The target is a PadR family transcriptional regulator from the TACK group.

Target sequence: MGTAYQRLVRKLTIENLWLYVMSILKKEPLYGYEIGEKIGKNFGFKPGKVTCYMVLYKLKSEGLITTKTVPGNSGGPQRKYYVITPEGEKALEKAKTFLRKLYQEL

Starting nanobody, numbered sequentially along its chain: QWQLVESGGGLVQAGGSLRLSCTASGFTVGDNFIGWYRQTAGNEREWVAFITWDGETHYADSVKGRFTISRDNAKNTVYLQMNSLKPEDTAVYYCATANLYYLKFDSWGQGTPVTVSS

Backbone model:
Amino acid sequence: MGTAYQRLVRKLTIENLWLYVMSILKKEPLYGYEIGEKIGKNFGFKPGKVTCYMVLYKLKSEGLITTKTVPGNSGGPQRKYYVITPEGEKALEKAKTFLRKLYQEL
Amino acid sequence: QWQLVESGGGLVQAGGSLRLSCTASGFTVGDNFIGWYRQTAGNEREWVAFITWDGETHYADSVKGRFTISRDNAKNTVYLQMNSLKPEDTAVYYCATANLYYLKFDSWGQGTPVTVSS
């Protein structure tokens, strides 16, 4: 579906969303509901909500991010926010190095 | 072989309730992302709710406060309790499990139709 260029863009954005999630979490911890909007603002594409949560849970299962719980506002339910781990920072740096190498050699 | 079988659909009047069931064989619901989607004729499937392997639940805005997803690991079944039903909820409801390597729901049941009359 789509042109070769359109398929490349999809594979490097939506199908590798973890890179963009990790990038914004390196800057600050975030709640799950904030991640799609932050990616839209910072990278110019907005992932779906379900896809964002799938990626968050996959990254957590791989030890690249973790969660923290805080009390809810005004007695509401507790809130969970996401934090990059040292392993996650290493993985992000490794990915950036790989991408720079590809760019320079294409 | 693995399967997902939906049940519990039917005809109900507006304001009524239904409980849908999604029973898995060949794999464990408690180890997977399980979601409910719905589809009206001529439209793409619309996400409704999902439950994670660690029990977190998430809902589409259109159903928050009216629908509740839950899981019974002993029965290997995920439920969708649908309350305060509206005619807009009329659809075929599908359950599905996610493939987290490809980041998509790619294993679907056959669907169970729900009709909400006014």

All structures and binding effects here are computed predictions, and experiments might show otherwise.

## Trial 1

Q: The binder's Phe33, in CDR1, rests against target Tyr53, Met54 and Tyr57, and its Phe105, in CDR3, against target Val50 and Met54. Would changing Phe33 to Arg and Phe105 to Ser help or hurt the interaction?

A: Hurt, by prediction, so the starting design remains the incumbent, the best so far. No reliable binding pose emerges. Two polar replacements probably cover this hydrophobic patch poorly.

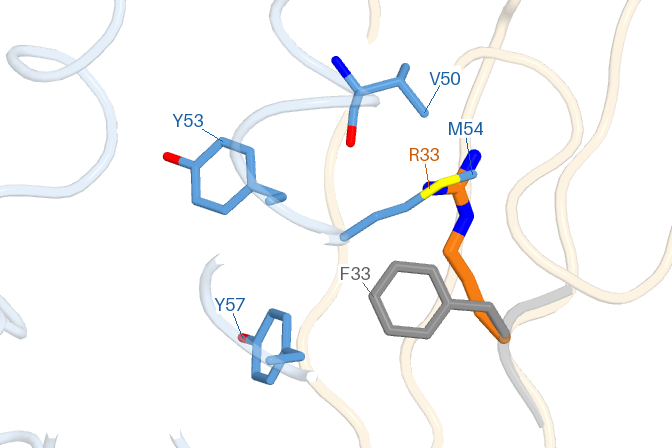
Phe33 to Arg, overlaid on the incumbent's pose, with the old side chain gray, the new one orange, and target Tyr53, Met54 and Tyr57 blue. Throughout, dashed lines are the polar contacts of just the one model drawn; some don't hold up in repeat predictions, and the text doesn't count them.

## Trial 2

Q: In CDR2, binder Thr52 touches target Tyr57 and binder His58 touches target Tyr53, rings that binder Phe33 also meets. Can Phe33 to Ile, Thr52 to Trp and His58 to Tyr be regarded as beneficial together?

A: No, they are predicted to be detrimental. The binder cannot be placed confidently, and no single change can be blamed.

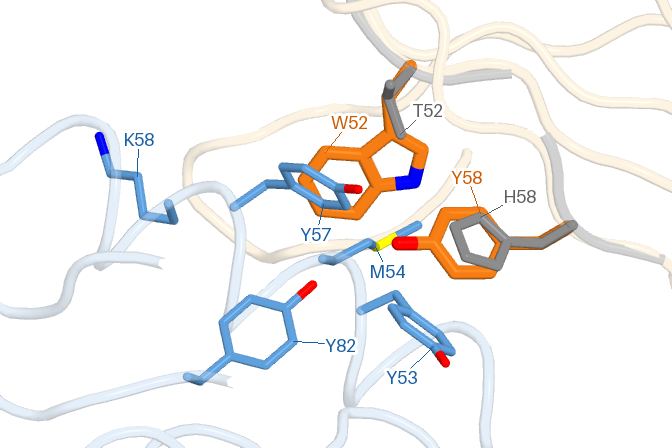
Thr52 to Trp and His58 to Tyr, overlaid on the incumbent's pose near target Tyr53 and Tyr57.

## Trial 3

Q: Binder Leu103, in CDR3, lies against target Met54 and Val55. Is binding gained or reduced with Leu103 to Tyr?

A: Neither; predicted binding is about the same, and the incumbent stays. Tyrosine keeps both contacts and reaches target Lys58, without evident benefit.

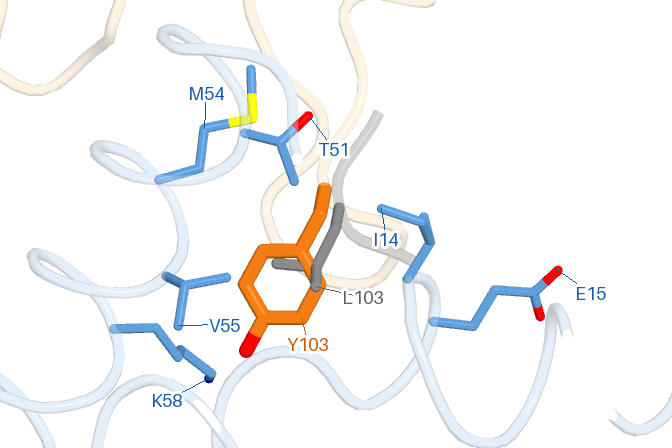
Leu103 to Tyr beside target Met54, Val55 and Lys58.

## Trial 4

Q: Binder Trp53, in CDR2, leans on target Tyr57, while binder Phe105 covers target Val50 and Met54. How do Trp53 to Ile and Phe105 to Tyr affect affinity?

A: They have no discernible effect on computed affinity, and neither is kept. Isoleucine still meets target Tyr57, suggesting that a smaller hydrophobic group can serve here. The new tyrosine retains target Val50 but loses Met54.

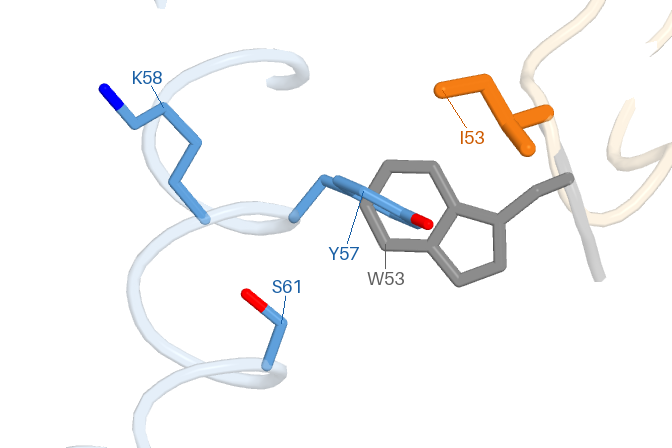
Trp53 to Ile beside target Tyr57.

## Trial 5

Q: Binder Trp53 touches target Tyr57, and binder Leu103 touches target Met54 and Val55. Should a variant combining Trp53 to Ile with Leu103 to Tyr bind worse than the incumbent?

A: No, it is expected to bind better, and both changes carry forward. Those contacts persist, and the tyrosine adds target Lys58. It did that alone without a gain, so the benefit may depend on the pairing, though the contacts do not show why.

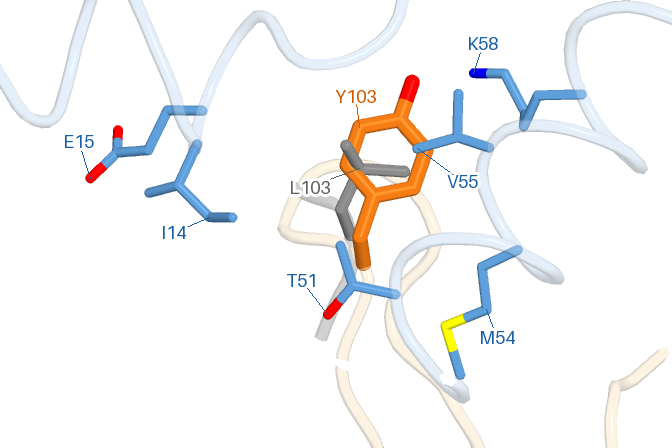
Leu103 to Tyr with target Met54, Val55 and Lys58.

## Trial 6

Q: Binder Lys104, in CDR3, only grazes target Met54. True or false: Lys104 to Gly weakens binding.

A: True, predicted binding becomes far weaker, with no dependable pose. So slight a contact hardly explains the loss. Glycine may instead loosen the loop that positions binder Tyr103 and Phe105.

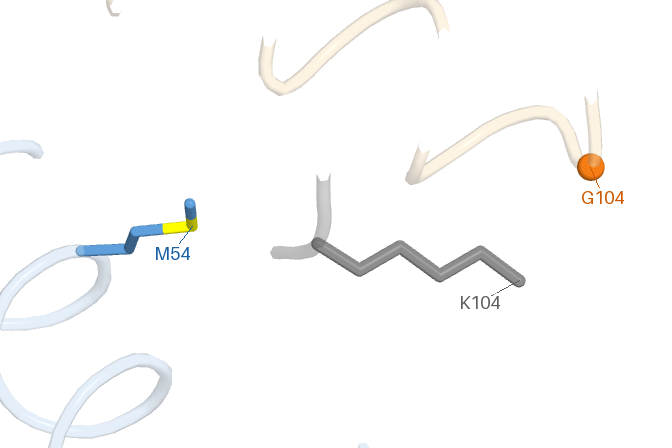
Lys104 to Gly, overlaid on the incumbent's pose near target Met54.

## Trial 7

Q: Binder Ile53 meets target Tyr57, and binder Tyr103 spans target Met54, Val55 and Lys58. Would Ile53 to Thr with Tyr103 to His help or hurt?

A: Hurt, the prediction says. Threonine keeps its contact with target Tyr57 and adds a hydrogen bond, but histidine retains only target Val55. Lost coverage of the helix plausibly outweighs the new bond.

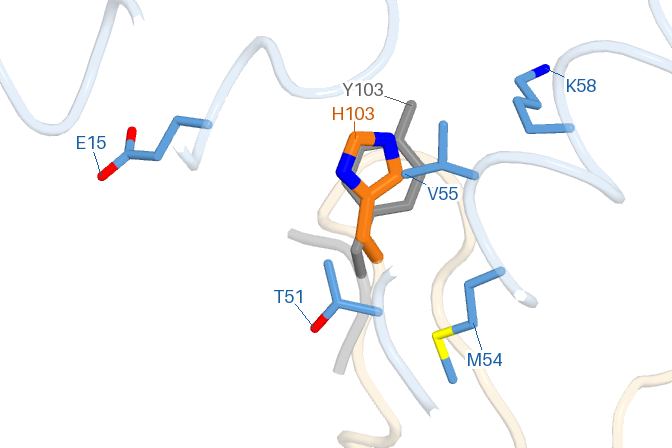
Tyr103 to His near target Met54, Val55 and Lys58.

## Trial 8

Q: Binder Asp54, in CDR2, brushes target Tyr57. In CDR3, binder Leu100 contacts target Met54, Tyr57 and Lys58, and binder Tyr103 contacts target Met54, Val55 and Lys58. Are Asp54 to Gln, Leu100 to Pro and Tyr103 to Phe beneficial together?

A: No, they are modelled as severely detrimental, leaving the pose uncertain. Proline may distort the CDR3 backbone, though it is not tested alone.

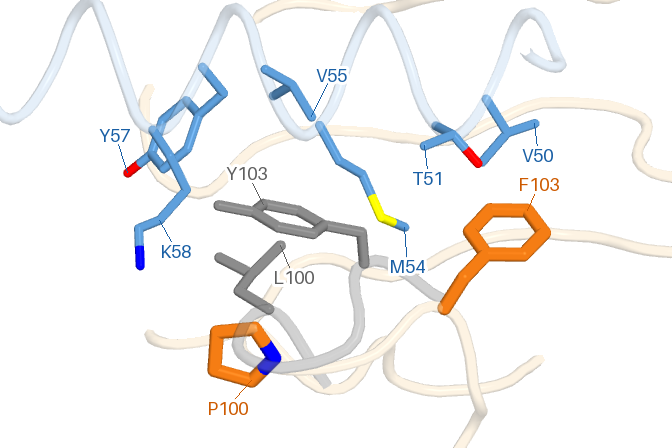
Tyr103 to Phe and Leu100 to Pro, overlaid on the incumbent's pose near target Met54 and Lys58.

## Trial 9

Q: Binder Phe50, in CDR2, sits against target Val50 and Tyr53, while binder Ala98 and Tyr103, in CDR3, share target Met54. Is binding gained or reduced with Phe50 to His, Ala98 to Ile and Tyr103 to Ala?

A: Greatly reduced, by prediction, and no convincing complex forms. The changes may strip away hydrophobic cover while crowding the space that alanine fits.

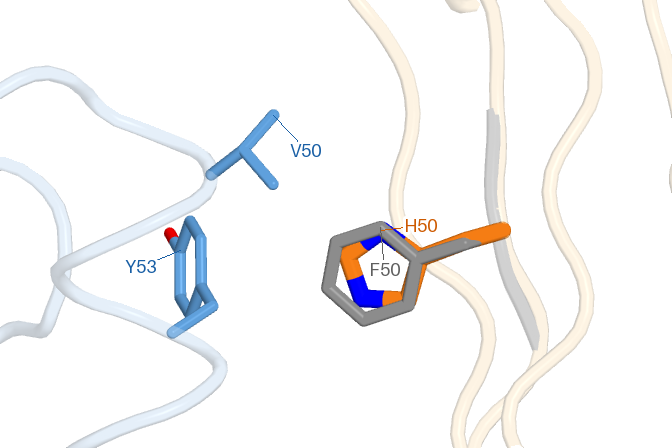
Phe50 to His, overlaid on the incumbent's pose near target Val50 and Tyr53.

## Trial 10

Q: Binder Asp54 skims target Tyr57, binder His58 meets target Tyr53, and binder Leu100 touches target Met54, Tyr57 and Lys58. What do Asp54 to Ile, His58 to Trp and Leu100 to Tyr do to affinity?

A: Computed affinity decreases sharply. The larger rings may not fit against the helix, but without a trustworthy pose this is conjecture.

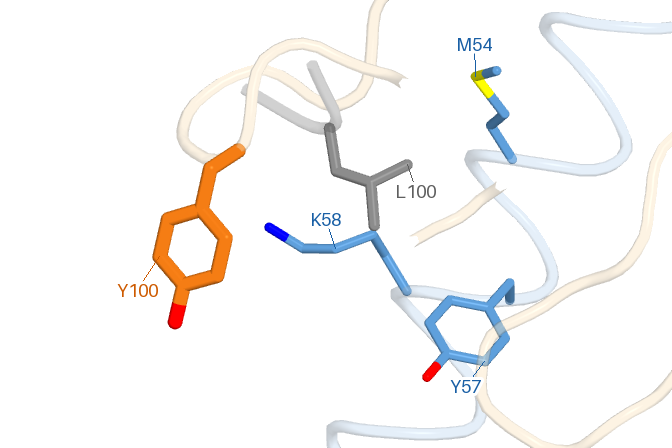
Leu100 to Tyr, overlaid on the incumbent's pose near target Met54, Tyr57 and Lys58.

## Trial 11

Q: Binder Asp54 scarcely reaches target Tyr57, while binder Tyr103 covers target Met54, Val55 and Lys58. Should the variant with Asp54 to Glu and Tyr103 to Phe bind worse than the incumbent?

A: No, it is expected to bind about as well, and the incumbent stays. Phenylalanine keeps the same partners, and the longer glutamate forms salt bridges with target Lys60 and Lys80. The changes may each matter little, or may offset one another.

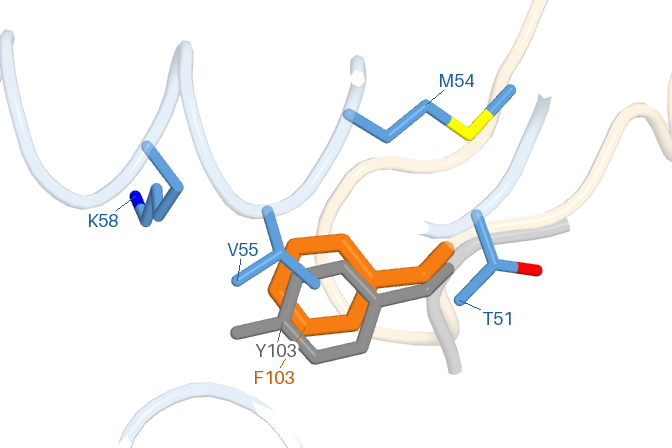
Tyr103 to Phe beside target Met54, Val55 and Lys58.

## Trial 12

Q: Binder Phe33 and Leu100 both touch target Met54 and Tyr57, and the leucine also meets target Lys58. True or false: Phe33 to Tyr with Leu100 to Gln makes a weaker binder.

A: True, it is predicted to be weaker. The new tyrosine keeps its contacts and hydrogen-bonds to the backbone of target Met54, but glutamine finds no lasting partner. Binder Tyr103 leaves its helix patch for target Glu15, suggesting that the leucine helps hold CDR3 in place.

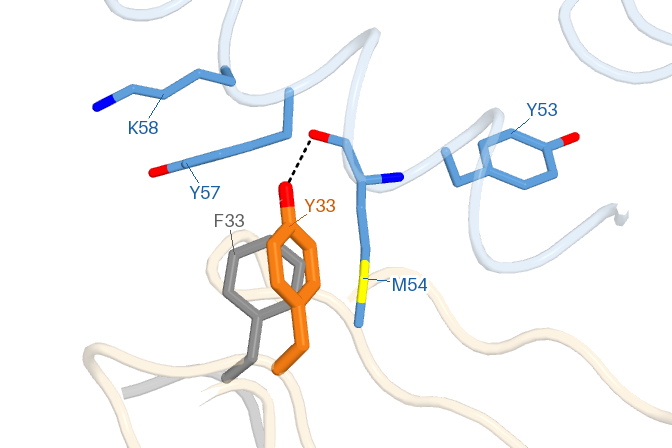
Phe33 to Tyr beside target Met54 and Tyr57.

## Trial 13

Q: Binder Phe50 contacts target Val50 and Tyr53, binder Glu56 in CDR2 pairs with target Lys80, and binder Lys104 grazes target Met54. Would Phe50 to Val, Glu56 to Trp and Lys104 to Leu help or hurt?

A: Hurt, as modelled. Valine makes no sustained contact, and leucine still only grazes. Tryptophan lies along target Thr69, Gln78, Arg79 and Lys80, which apparently cannot make up for the lost ring and salt bridge.

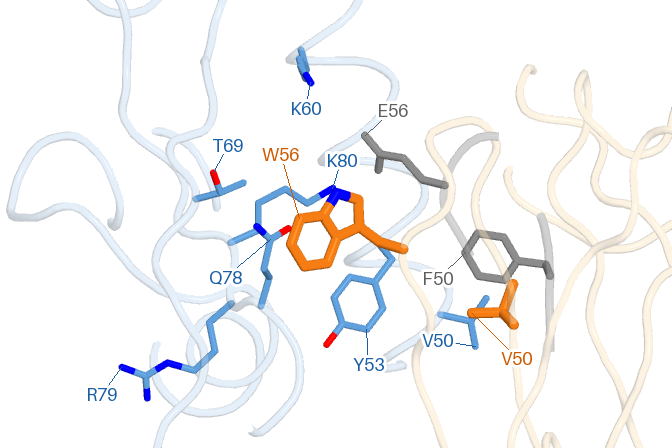
Glu56 to Trp and Phe50 to Val near target Val50, Tyr53 and Lys80.

## Trial 14

Q: Binder Phe50 rests on target Val50 and Tyr53, and binder Asp54 brushes target Tyr57. Can Phe50 to Trp with Asp54 to Val be regarded as beneficial?

A: No, the pair is predicted to be strongly detrimental, with no settled pose. Tryptophan may be too bulky, and valine removes a negative charge near the target's lysines.

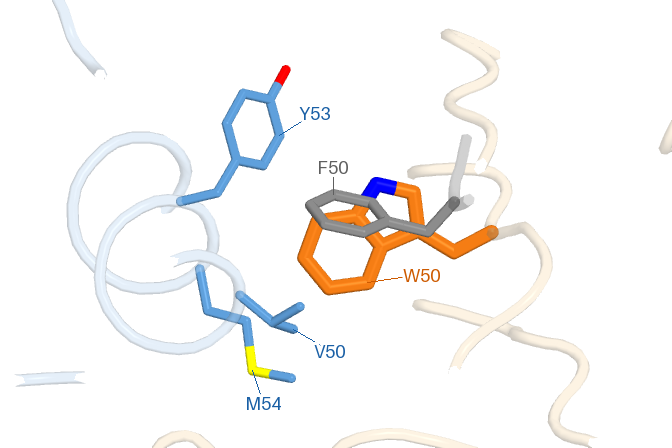
Phe50 to Trp, overlaid on the incumbent's pose near target Val50 and Tyr53.

## Trial 15

Q: Binder Ile34 in CDR1 and Tyr59 in CDR2 lack consistent target contacts, and binder Asp54 just skims target Tyr57. Is binding gained or reduced with Ile34 to Met, Asp54 to Glu and Tyr59 to Ala?

A: Gained, by prediction, and all three changes enter the incumbent. Glutamate bridges target Lys60 and Lys80, methionine stays off the target, and alanine grazes target Lys49. Charge pairing may contribute, but the same bridges brought no net gain in trial 11, so glutamate cannot take sole credit.

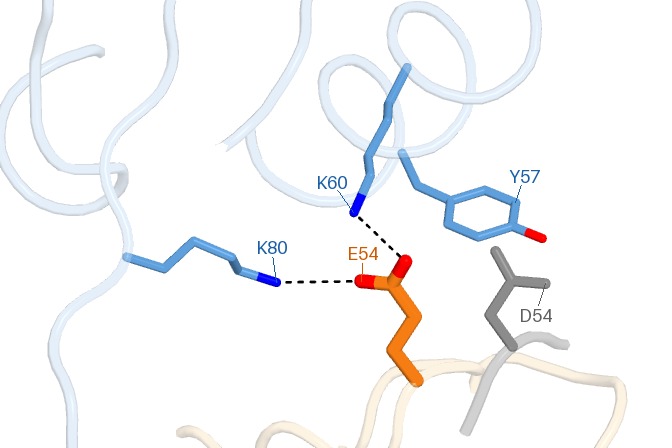
Asp54 to Glu with target Tyr57, Lys60 and Lys80.

## Trial 16

Q: Binder Phe33 meets target Tyr53, Met54 and Tyr57, while binder Lys104 hardly reaches target Met54. How do Phe33 to Tyr and Lys104 to Val affect affinity?

A: Predicted affinity decreases steeply, and the pose is unresolved. The added hydroxyl may suit the patch poorly, or branched valine may disturb CDR3.

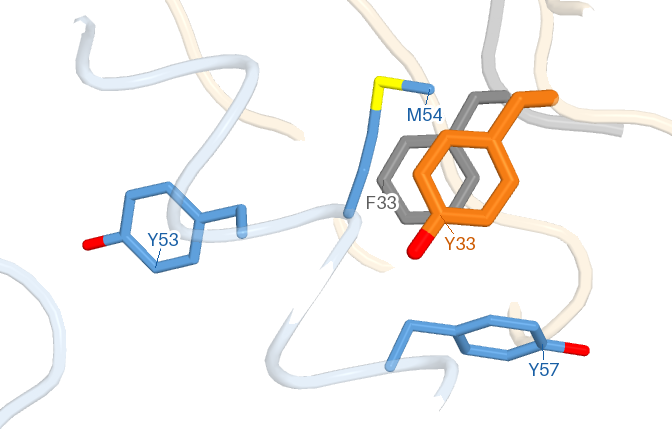
Phe33 to Tyr near target Tyr53, Met54 and Tyr57.

## Trial 17

Q: Binder Ile53 lies against target Tyr57. Should the Ile53 to Trp variant bind worse than the incumbent?

A: No, it is expected to bind better, and it becomes the incumbent. The restored tryptophan also contacts target Tyr57, to which binder Thr52 and Glu54 now hydrogen-bond, although binder Leu100 loses touch with it. In this setting, the larger ring may seat CDR2 more favorably.

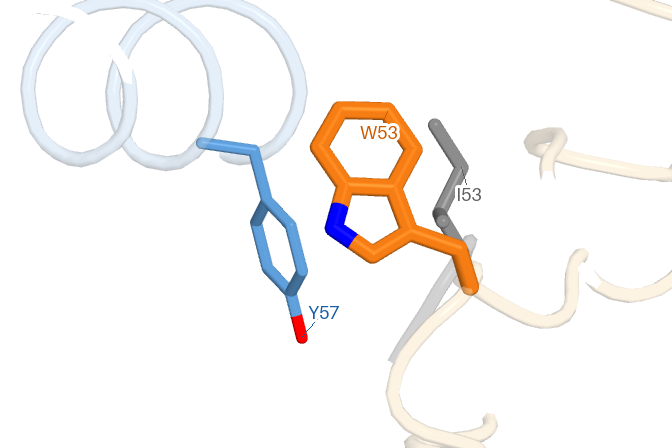
Ile53 to Trp beside target Tyr57.

## What the predictions favor

The best design overall comes from trial 17: QWQLVESGGGLVQAGGSLRLSCTASGFTVGDNFMGWYRQTAGNEREWVAFITWEGETHAADSVKGRFTISRDNAKNTVYLQMNSLKPEDTAVYYCATANLYYYKFDSWGQGTPVTVSS

It differs from the start by Ile34 to Met, Asp54 to Glu, Tyr59 to Ala and Leu103 to Tyr. It is predicted to bind far better, with moderate confidence in the interface.

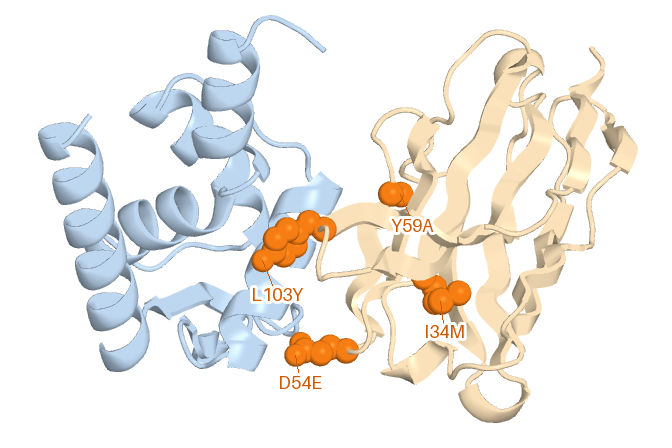
The final complex, with the target pale blue, the binder pale orange, and side chains that differ from the start as orange spheres.

The predictions favor hydrophobic cover for the target helix bearing Val50, Tyr53, Met54 and Tyr57. The binder supplies it through Phe33, Trp47, Phe50 and Phe105, a small Ala98, an aliphatic Leu100, and tyrosine or perhaps phenylalanine at 103, with its His58 against target Lys49 and Tyr53. Around target Tyr57, they favor binder Trp53 flanked by hydrogen-bonding side chains. Opposite target Lys60 and Lys80, they favor the acidic binder residues Glu54 and Glu56.

They argue against glycine at binder position 104. Less certainly, since these changes come in combinations, they also disfavor replacing binder Phe33, Phe50 or Leu100, enlarging His58, putting histidine or alanine at 103, and trading the CDR2 acids for hydrophobic side chains.